Designing a minibinder against a tetratricopeptide repeat-containing protein

The chemical problem at this site is a mixed surface. Aromatic and aliphatic side chains lie among charged and polar ones along the target's helices, so a binder has to cover nonpolar patches without stranding the polar groups beside them. The target is a tetratricopeptide repeat-containing protein from Marininema halotolerans, and the binder has 77 residues in three helices. Nothing here is measured: every structure and outcome is a computed prediction.

Target sequence: MTSQHLLTSETYLTDAYSGYGILLSHQDRNDEAKELFEQAIANAEKNDNAPKLTYALRVMGDFWKNRGNRLEAIPHYERALELAQKFSYKQDENKLYYRLSQCYQDYDQKEFERCLLNMYKSQKALRGEENEILED

Starting binder: HPFTARELREMIREFADYLAKLFRKRERIRRRAERASGKDRREAERFLDQIDSDDFESLFFFLRALVRLAERLERSR

The two are predicted to dock like this:
């Protein structure tokens, strides 16, 4: 009971770290932003919060990719992808293959094509029959 | 594994059709939101936010990547 309440509080802190880090990065306060993203990751790890850890790792990857540092982004995305596959977070898996495709594009053609194929597969799985959402 | 030219053409057709349907649905919802107020407007705008996440950007990126790859394969052979 107490552990569940504390985990909810720590989940809030993880999101606050990620959100504030994103705000700081938009202001070009990148060292401060990076520190907050590290705290979000550490907090999610400490609490074994796989969904929040997956998100925090993706945010850290986005931080590096948006600064043009694809090589630094890749290990964060790959770690998030491993979690998404392990726990069947299908939407996260699709989002991560997209981001990895962007990182590998014009850098590693074999990895780029592999990520595109897996992005296709994950997209198709999310949509079921590819028109299901569109039939609304 | 590497794409074949046949696979690329199939994927391009599939996703071009999917994108066209998604744009038409988004446009219908956007026009309804313009005419709506209160709760109905908030509902439509919430739905549009879901559609406007990474989905359109990722789908356009994917389609362009497939087309470029297909063009590269056709030039090679």
């Amino acid at each position: 009971m107490t552990s569940q309440h504390l985990l909810t509080s720590e989940t809030y802190l993880t999101d606050a770290y990620s959100g504030y880090g994103i705000l700081l990065s938009h202001q070009d306060r990148n060292d401060e932003a990076k520190e907050l993203f590290e705290q979000a990751i550490a907090n999610a790890e400490k609490n074994d919060n796989a969904p929040k850890l997956t998100y925090a790792l993706r945010v850290m990857g986005d931080f590096w990719k948006n600064r043009g540092n694809r090589l630094e982004a890749i290990p964060h995305y790959e770690r998030a992808l491993e979690l998404a596959q392990k726990f069947s977070y299908k939407q996260d898996e699709n989002k991560l293959y997209y981001r990895l495709s962007q990182c590998y594009q014009d850098y590693d053609q074999k990895e780029f094509e592999r990520c595109l194929l897996n992005m296709y597969k994950s997209q198709k799985a999310l949509r079921g029959e590819e028109n299901e959402i569109l039939e609304d | 594994h590497p794409f074949t030219a046949r696979e690329l053409r199939e994927m391009i057709r599939e996703f071009a059709d999917y994108l066209a349907k998604l744009f038409r649905k988004r446009e219908r919802i956007r026009r309804r939101a313009e005419r709506a107020s209160g709760k109905d407007r908030r509902e439509a705008e919430r739905f549009l936010d879901q559609i406007d996440s990474d989905d359109f950007e990722s789908l356009f990126f994917f389609l362009r990547a497939l087309v470029r790859l297909a063009e590269r394969l056709e030039r090679s052979r």

Substitutions are always in the binder, and any residue numbered above 77 belongs to the target. Each round is compared with the template, the best design so far.

Round 1. K21 on binder helix 1 only grazes target L134, while A65 on helix 3 rests against L116. Hypothetically, would K21E+A65F make binding worse or better?

Prediction: Far worse. No reliable complex emerges, and the template stays. A phenyl ring may overcrowd the space around alanine, but its effect cannot be separated from the charge reversal.

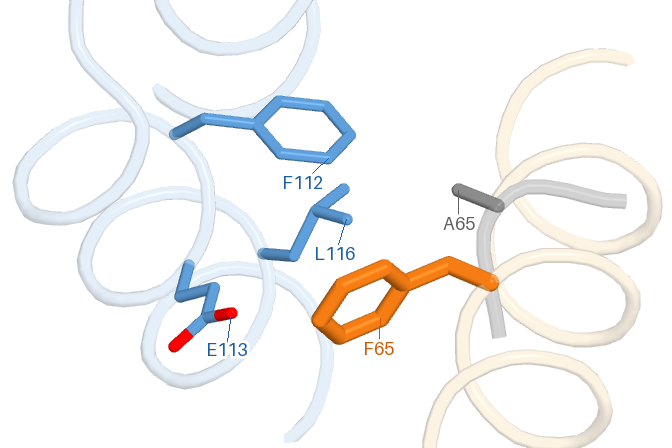
A65F near target F112, E113 and L116, with the old side chain gray, the new one orange and target residues blue. Only one of the repeated predictions is pictured each time, with dashes for its possible hydrogen bonds; some don't hold up in repeat predictions, and the text doesn't count them.

Round 2. F3, in the binder's opening loop, touches target E113, L116 and L117; F62 on helix 3 touches L116, M119 and Y120. Does F3M+F62W gain or lose affinity?

Prediction: It loses a great deal of computed affinity and is dropped. Its placement on the target is uncertain. Losing the ring at 3 or enlarging the one at 62 could be responsible.

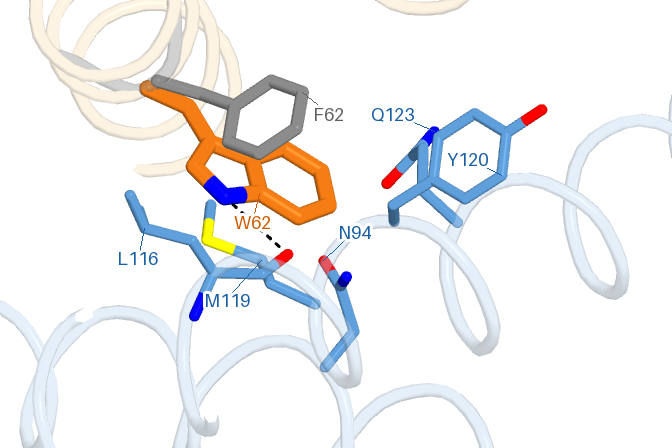
F62W beside target L116, M119, Y120 and Q123.

Round 3. F62 lies against target L116, M119 and Y120. What is the expected outcome of F62E relative to the template?

Prediction: Likely improved, and F62E is carried forward. Glutamate still touches M119 and Y120, and binder L66 now reaches L116, although the E14 salt bridge to K124 and the F15 contact with Q123 disappear. Perhaps the slimmer side chain lets the helix settle more comfortably while its methylene groups preserve some nonpolar contact.

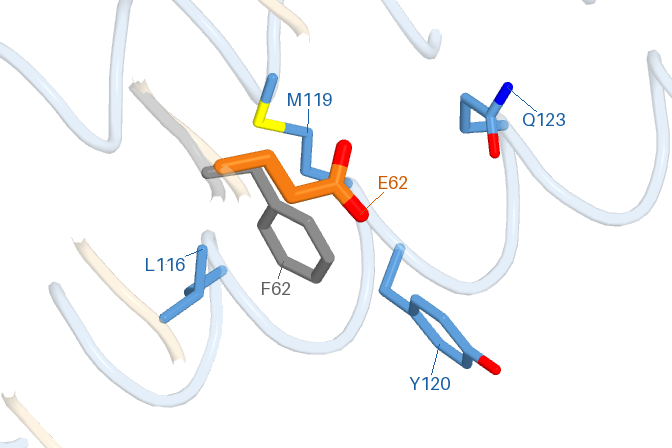
F62E among target L116, M119, Y120 and Q123.

Round 4. F61 on helix 3 spreads across target Y98, S101, Q102, Q105 and M119. Is the effect of F61L enhancing, neutral or detrimental?

Prediction: Strongly detrimental, with no dependable binding mode, so F61 stays. Leucine is hydrophobic too, but probably lacks the broad, flat face needed to cover this patch.

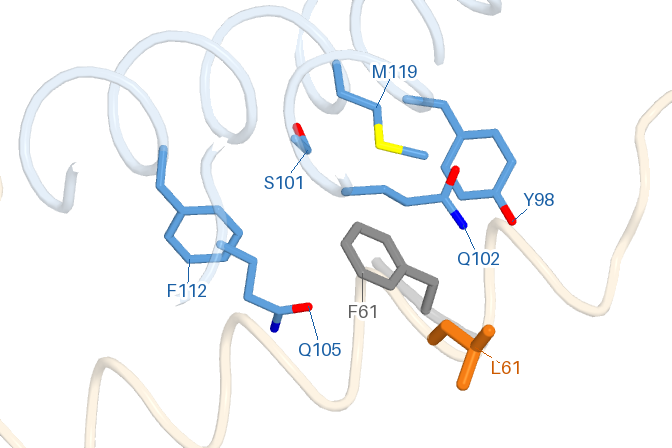
F61L overlaid on the earlier pose, near target Y98, S101, Q102 and M119.

Round 5. F61 has those same target neighbors. Is F61W expected to enhance or reduce affinity?

Prediction: Expected to enhance it, and W61 joins E62 in the template. Tryptophan keeps Y98, S101, Q102 and M119 and exchanges Q105 for F112, while binder L22 picks up L134. The larger aromatic face plausibly fills the patch more completely.

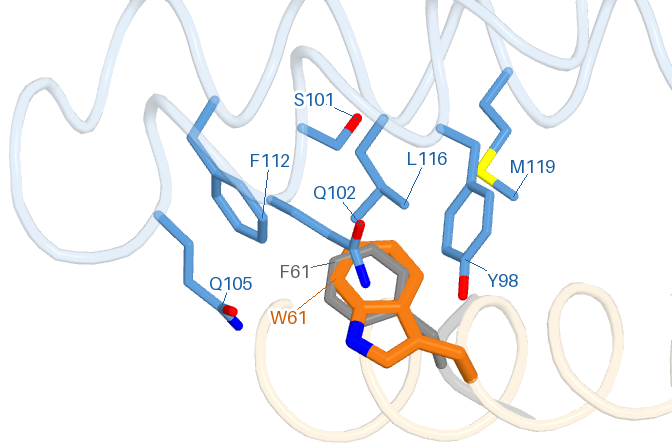
F61W with target Y98, S101, Q102, F112 and M119.

Round 6. L69 on helix 3 leans on target E113. Does the L69I variant bind more tightly than the template?

Prediction: No; modelled binding is much weaker, and leucine stays. Isoleucine still touches E113, and binder E14 gains K124, but W61 loses M119 and K25 loses its packing against I133. Branching next to the backbone may shift how the helix sits.

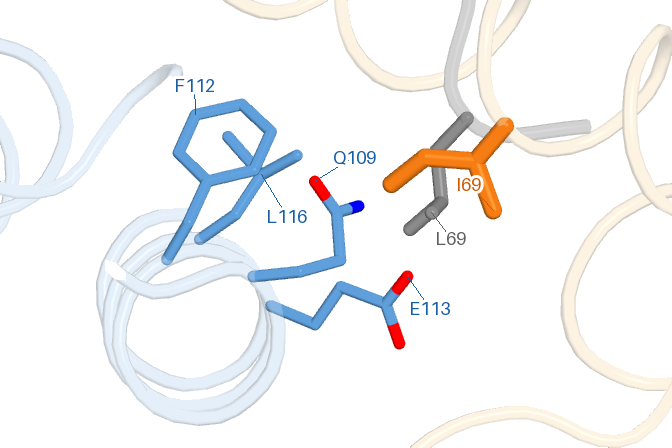
L69I near target Q109, F112, E113 and L116.

Round 7. A65 sits against target L116. Would A65V make the binder worse or better?

Prediction: Far worse, so alanine remains. Valine touches F112 as well as L116, and new contacts appear elsewhere, including an E14 salt bridge to K124. However, L69 leaves E113, R72 leaves Q109 and K25 no longer lies against I133. The extra bulk probably props the end of helix 3 away from the target.

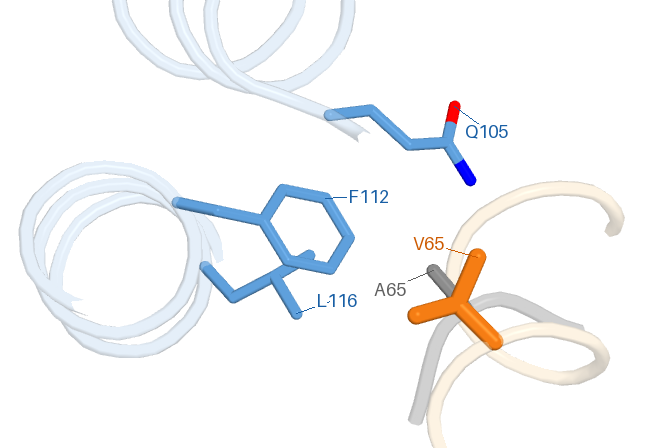
A65V facing target Q105, F112 and L116.

Round 8. E62 touches target M119 and Y120 and hydrogen-bonds to the Y120 backbone; R72 on helix 3 touches Q109. Does E62D+R72L gain or lose affinity?

Prediction: It loses heavily in the model and is set aside, having no credible docked arrangement. Shortening the acid and removing the arginine's charge could each contribute; this round cannot tell them apart.

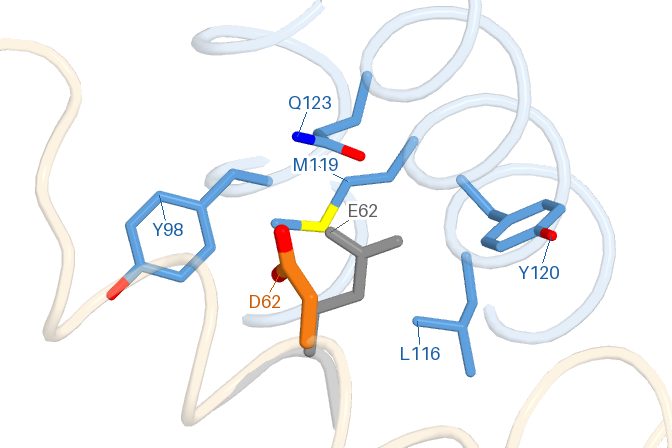
E62D placed on the earlier pose, near target L116, M119, Y120 and Q123.

Round 9. K25 on helix 1 lies along target I133 and L134 and hydrogen-bonds to the I133 backbone. How is K25A expected to compare with the template?

Prediction: Likely severely impaired, with no well-defined complex, so lysine stays. Alanine offers neither the long carbon chain nor the terminal amine, which together appear to hold this end of the target.

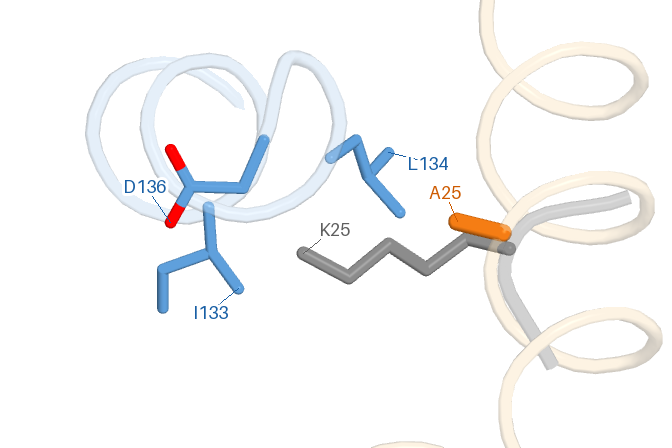
K25A superimposed on the earlier pose, near target I133, L134 and D136.

Round 10. M11 on helix 1 contacts target L117 and Y120, and S58 on helix 3 contacts Y98. Is M11I+S58L enhancing, neutral or detrimental?

Prediction: Detrimental, and neither is kept. I11 retains Y120 but loses L117, whereas L58 adds M119 to Y98. Lost reach at 11 or crowding at 58 might explain the decline.

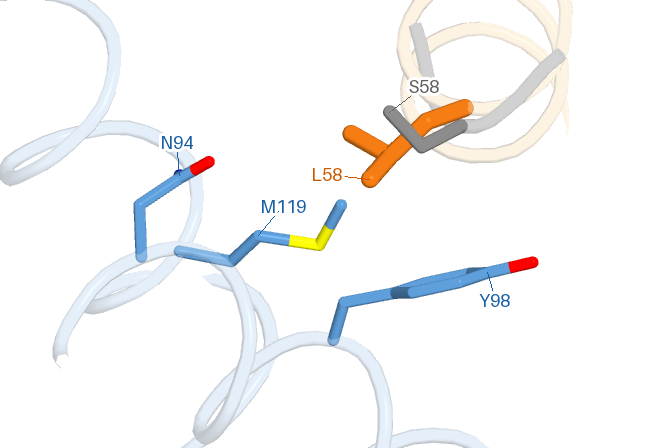
S58L beside target N94, Y98 and M119.

Round 11. E62 contacts target M119 and Y120, with a hydrogen bond to the Y120 backbone. Should E62D alone enhance or reduce affinity?

Prediction: Expected to reduce it sharply; no trustworthy complex forms, and E62 stays. This substitution is therefore enough to account for round 8. Aspartate keeps the charge but has less nonpolar stem, probably forcing its carboxylate against a largely hydrophobic surface.

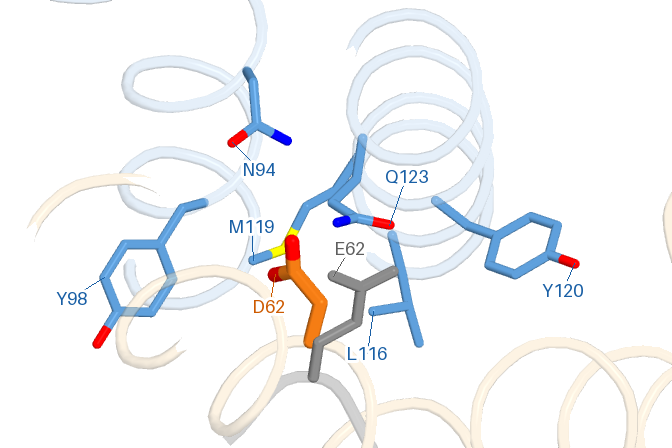
E62D set onto the earlier pose, among target L116, M119, Y120 and Q123.

Round 12. L66 on helix 3 covers target L116. Does L66P bind more tightly than the template?

Prediction: No; computed binding is far weaker, the binder's position is unresolved, and leucine remains. Proline lacks the amide hydrogen a helix needs, so it likely distorts helix 3 besides giving up leucine's packing.

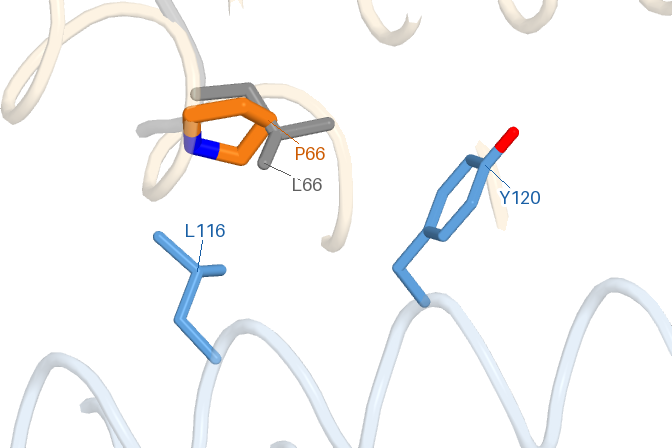
L66P overlaid on the earlier pose, near target L116 and Y120.

Round 13. F47 on helix 2 touches target I133, while D55 on helix 3 has no lasting target contact. Would F47K+D55H make binding worse or better?

Prediction: Better, and both enter the template. K47 hydrogen-bonds to the E135 backbone, and H55 touches and hydrogen-bonds to E130. Nearby, binder L22 gains E130, I29 gains L134, K25 trades I133 for a hydrogen bond to N131, and Y18 lets go of L134. Adding donors and removing an acid plausibly suits this acidic stretch, though neither substitution can be credited alone.

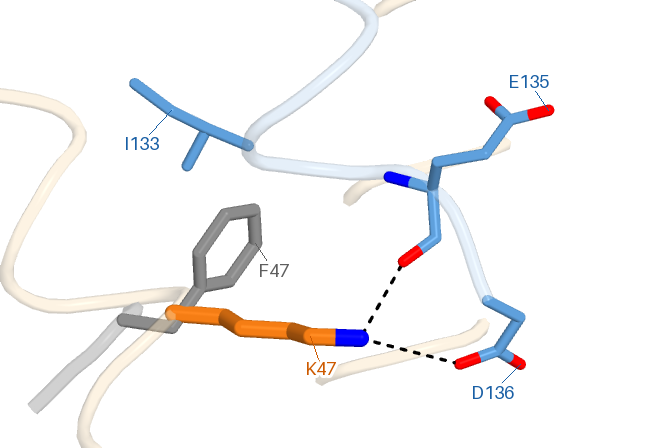
F47K near target I133, E135 and D136.

Round 14. Y18 on helix 1 lies against target R127 and hydrogen-bonds to E130. Does Y18Q gain or lose affinity?

Prediction: It suffers a large predicted loss, with no convincing bound structure, and tyrosine stays. Glutamine can form hydrogen bonds, but probably cannot replace a ring that both supports the arginine and positions a hydroxyl at the glutamate.

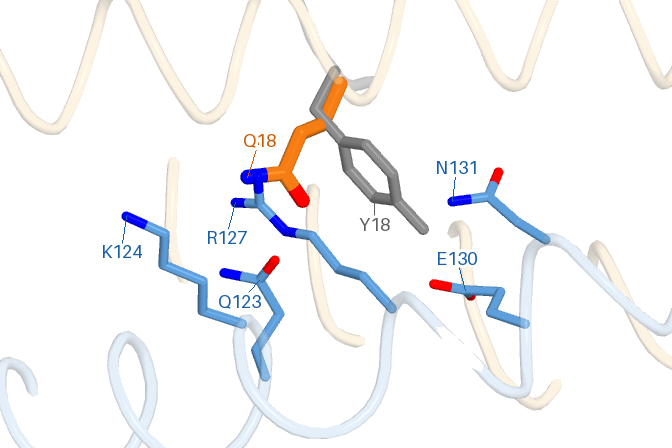
Y18Q mapped onto the earlier pose, near target Q123, R127, E130 and N131.

Round 15. Q50 on helix 2 touches target I133. What outcome is expected for Q50V?

Prediction: Likely comparable to the template, which is retained. Valine also touches I133, while binder L22 loses L134 and I51 loses I133. Any benefit from a more hydrophobic contact may be offset by those losses.

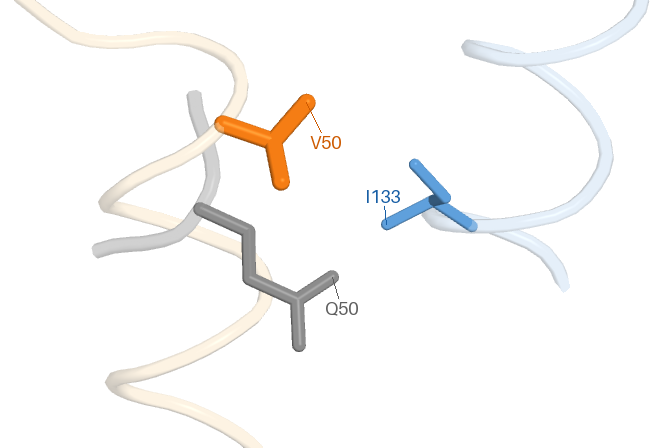
Q50V next to target I133.

Round 16. R13 on helix 1 has no persistent target partner. Is R13E enhancing, neutral or detrimental?

Prediction: Neutral, and it is not adopted. Glutamate finds no steady partner either, so the charge reversal is presumably too far from the target to matter.

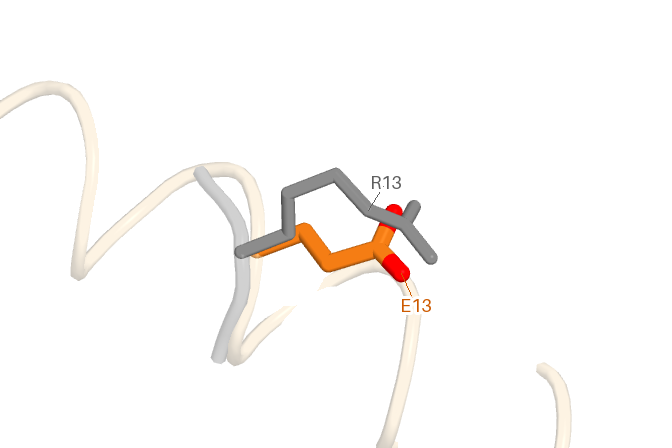
R13E, with no target residue close enough to be drawn.

Round 17. E62 now touches target M119 and Q123 and hydrogen-bonds to Q123 and the Y120 backbone. Is E62L expected to enhance or reduce affinity?

Prediction: Expected to do neither, so E62 stays. Leucine contacts L116, M119 and Y120; elsewhere, binder W61 gains L116, R26 gains L134 and Y18 hydrogen-bonds to N131. Packing apparently compensates for the lost hydrogen bonds. Position 62 thus seems to need moderate size and some nonpolar surface more than a charge.

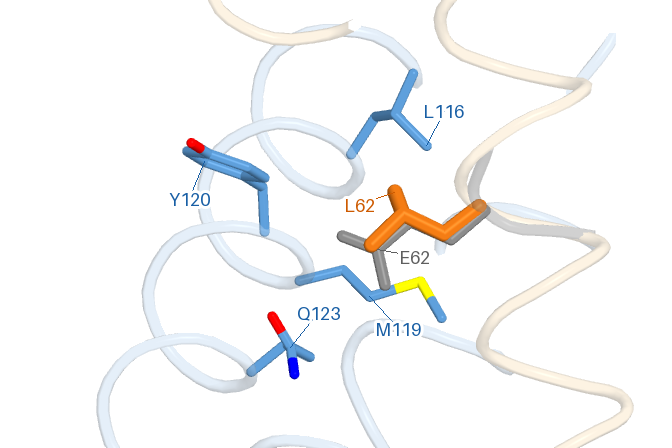
E62L among target L116, M119, Y120 and Q123.

Round 18. R32 on helix 1 forms a salt bridge with target D136. Does R32Q bind more tightly than the template?

Prediction: No, modelled binding is essentially unchanged, and R32 remains. Glutamine makes no stable target contact. The bridge lies at the target's very end, where water and mobility probably limit its value.

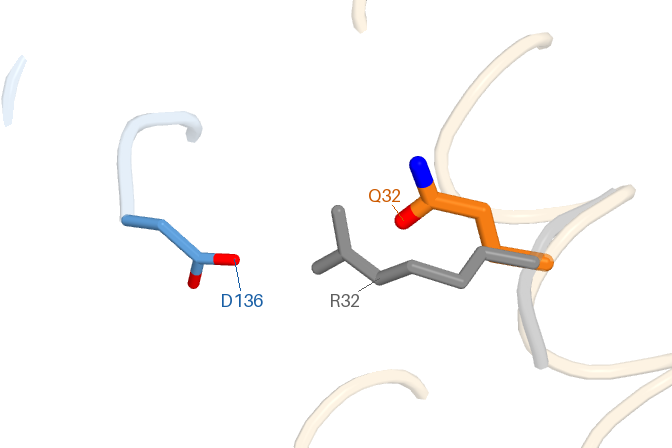
R32Q near target D136.

Round 19. E57 on helix 3 has no regular target contact, and A65 touches target L116. Would E57D+A65N make binding worse or better?

Prediction: Worse, and the template stands. D57 remains without a partner. N65 touches F112 and L116 and hydrogen-bonds to Q105, but E62 loses its packing against Q123. Crowding at 65 would agree with the valine result, although aspartate could also weaken the helix.

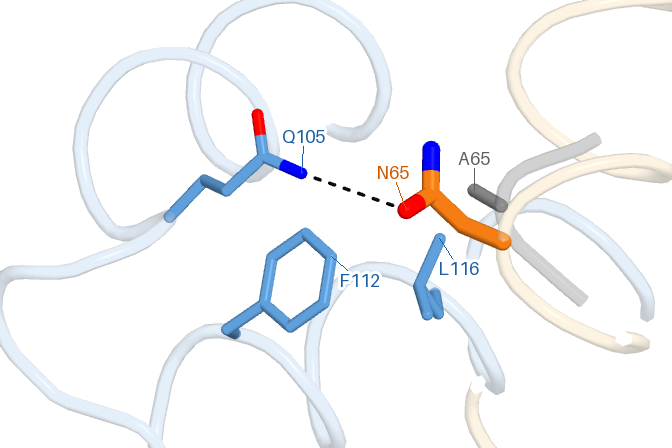
A65N with target Q105, F112 and L116.

The best design overall comes from round 13 and carries F47K+D55H+F61W+E62 in place of the original residues, the glutamate coming from F62E. It is predicted to bind far better than the starting design, with a confidently modelled interface.

Final binder: HPFTARELREMIREFADYLAKLFRKRERIRRRAERASGKDRREAERKLDQIDSDHFESLFWELRALVRLAERLERSR

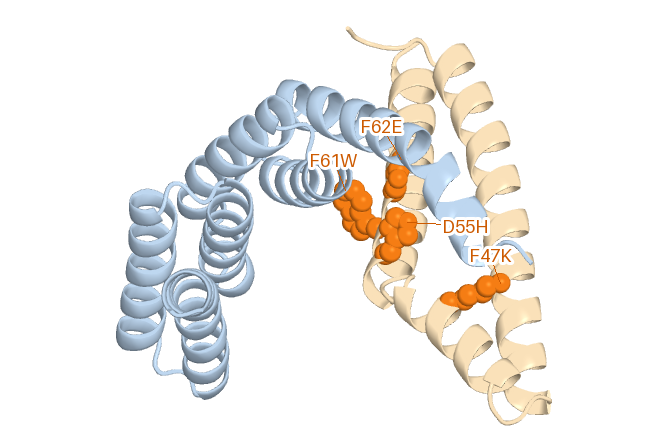
The final complex, with the target pale blue, the binder pale orange and side chains that differ from the start as orange spheres.

The predictions favor a binder whose helix 3 fits the target closely. Position 61 calls for a broad aromatic, preferably tryptophan, over target Y98, S101, Q102 and M119. Position 62 takes glutamate or leucine near M119 and Y120. Alanine at 65 and leucine at 66 suit L116, and leucine at 69 suits E113.

Toward the target's acidic end, the predictions favor tyrosine at 18 against R127 and E130, a long lysine at 25, and K47 and H55 as a pair donating hydrogen bonds to the E135 backbone and E130. Positions 13, 32 and 50 tolerate the substitutions tried. The changes to avoid are leucine at 61, aspartate at 62, added bulk at 65, proline at 66, branching beside the backbone at 69, and smaller side chains at 18 or 25.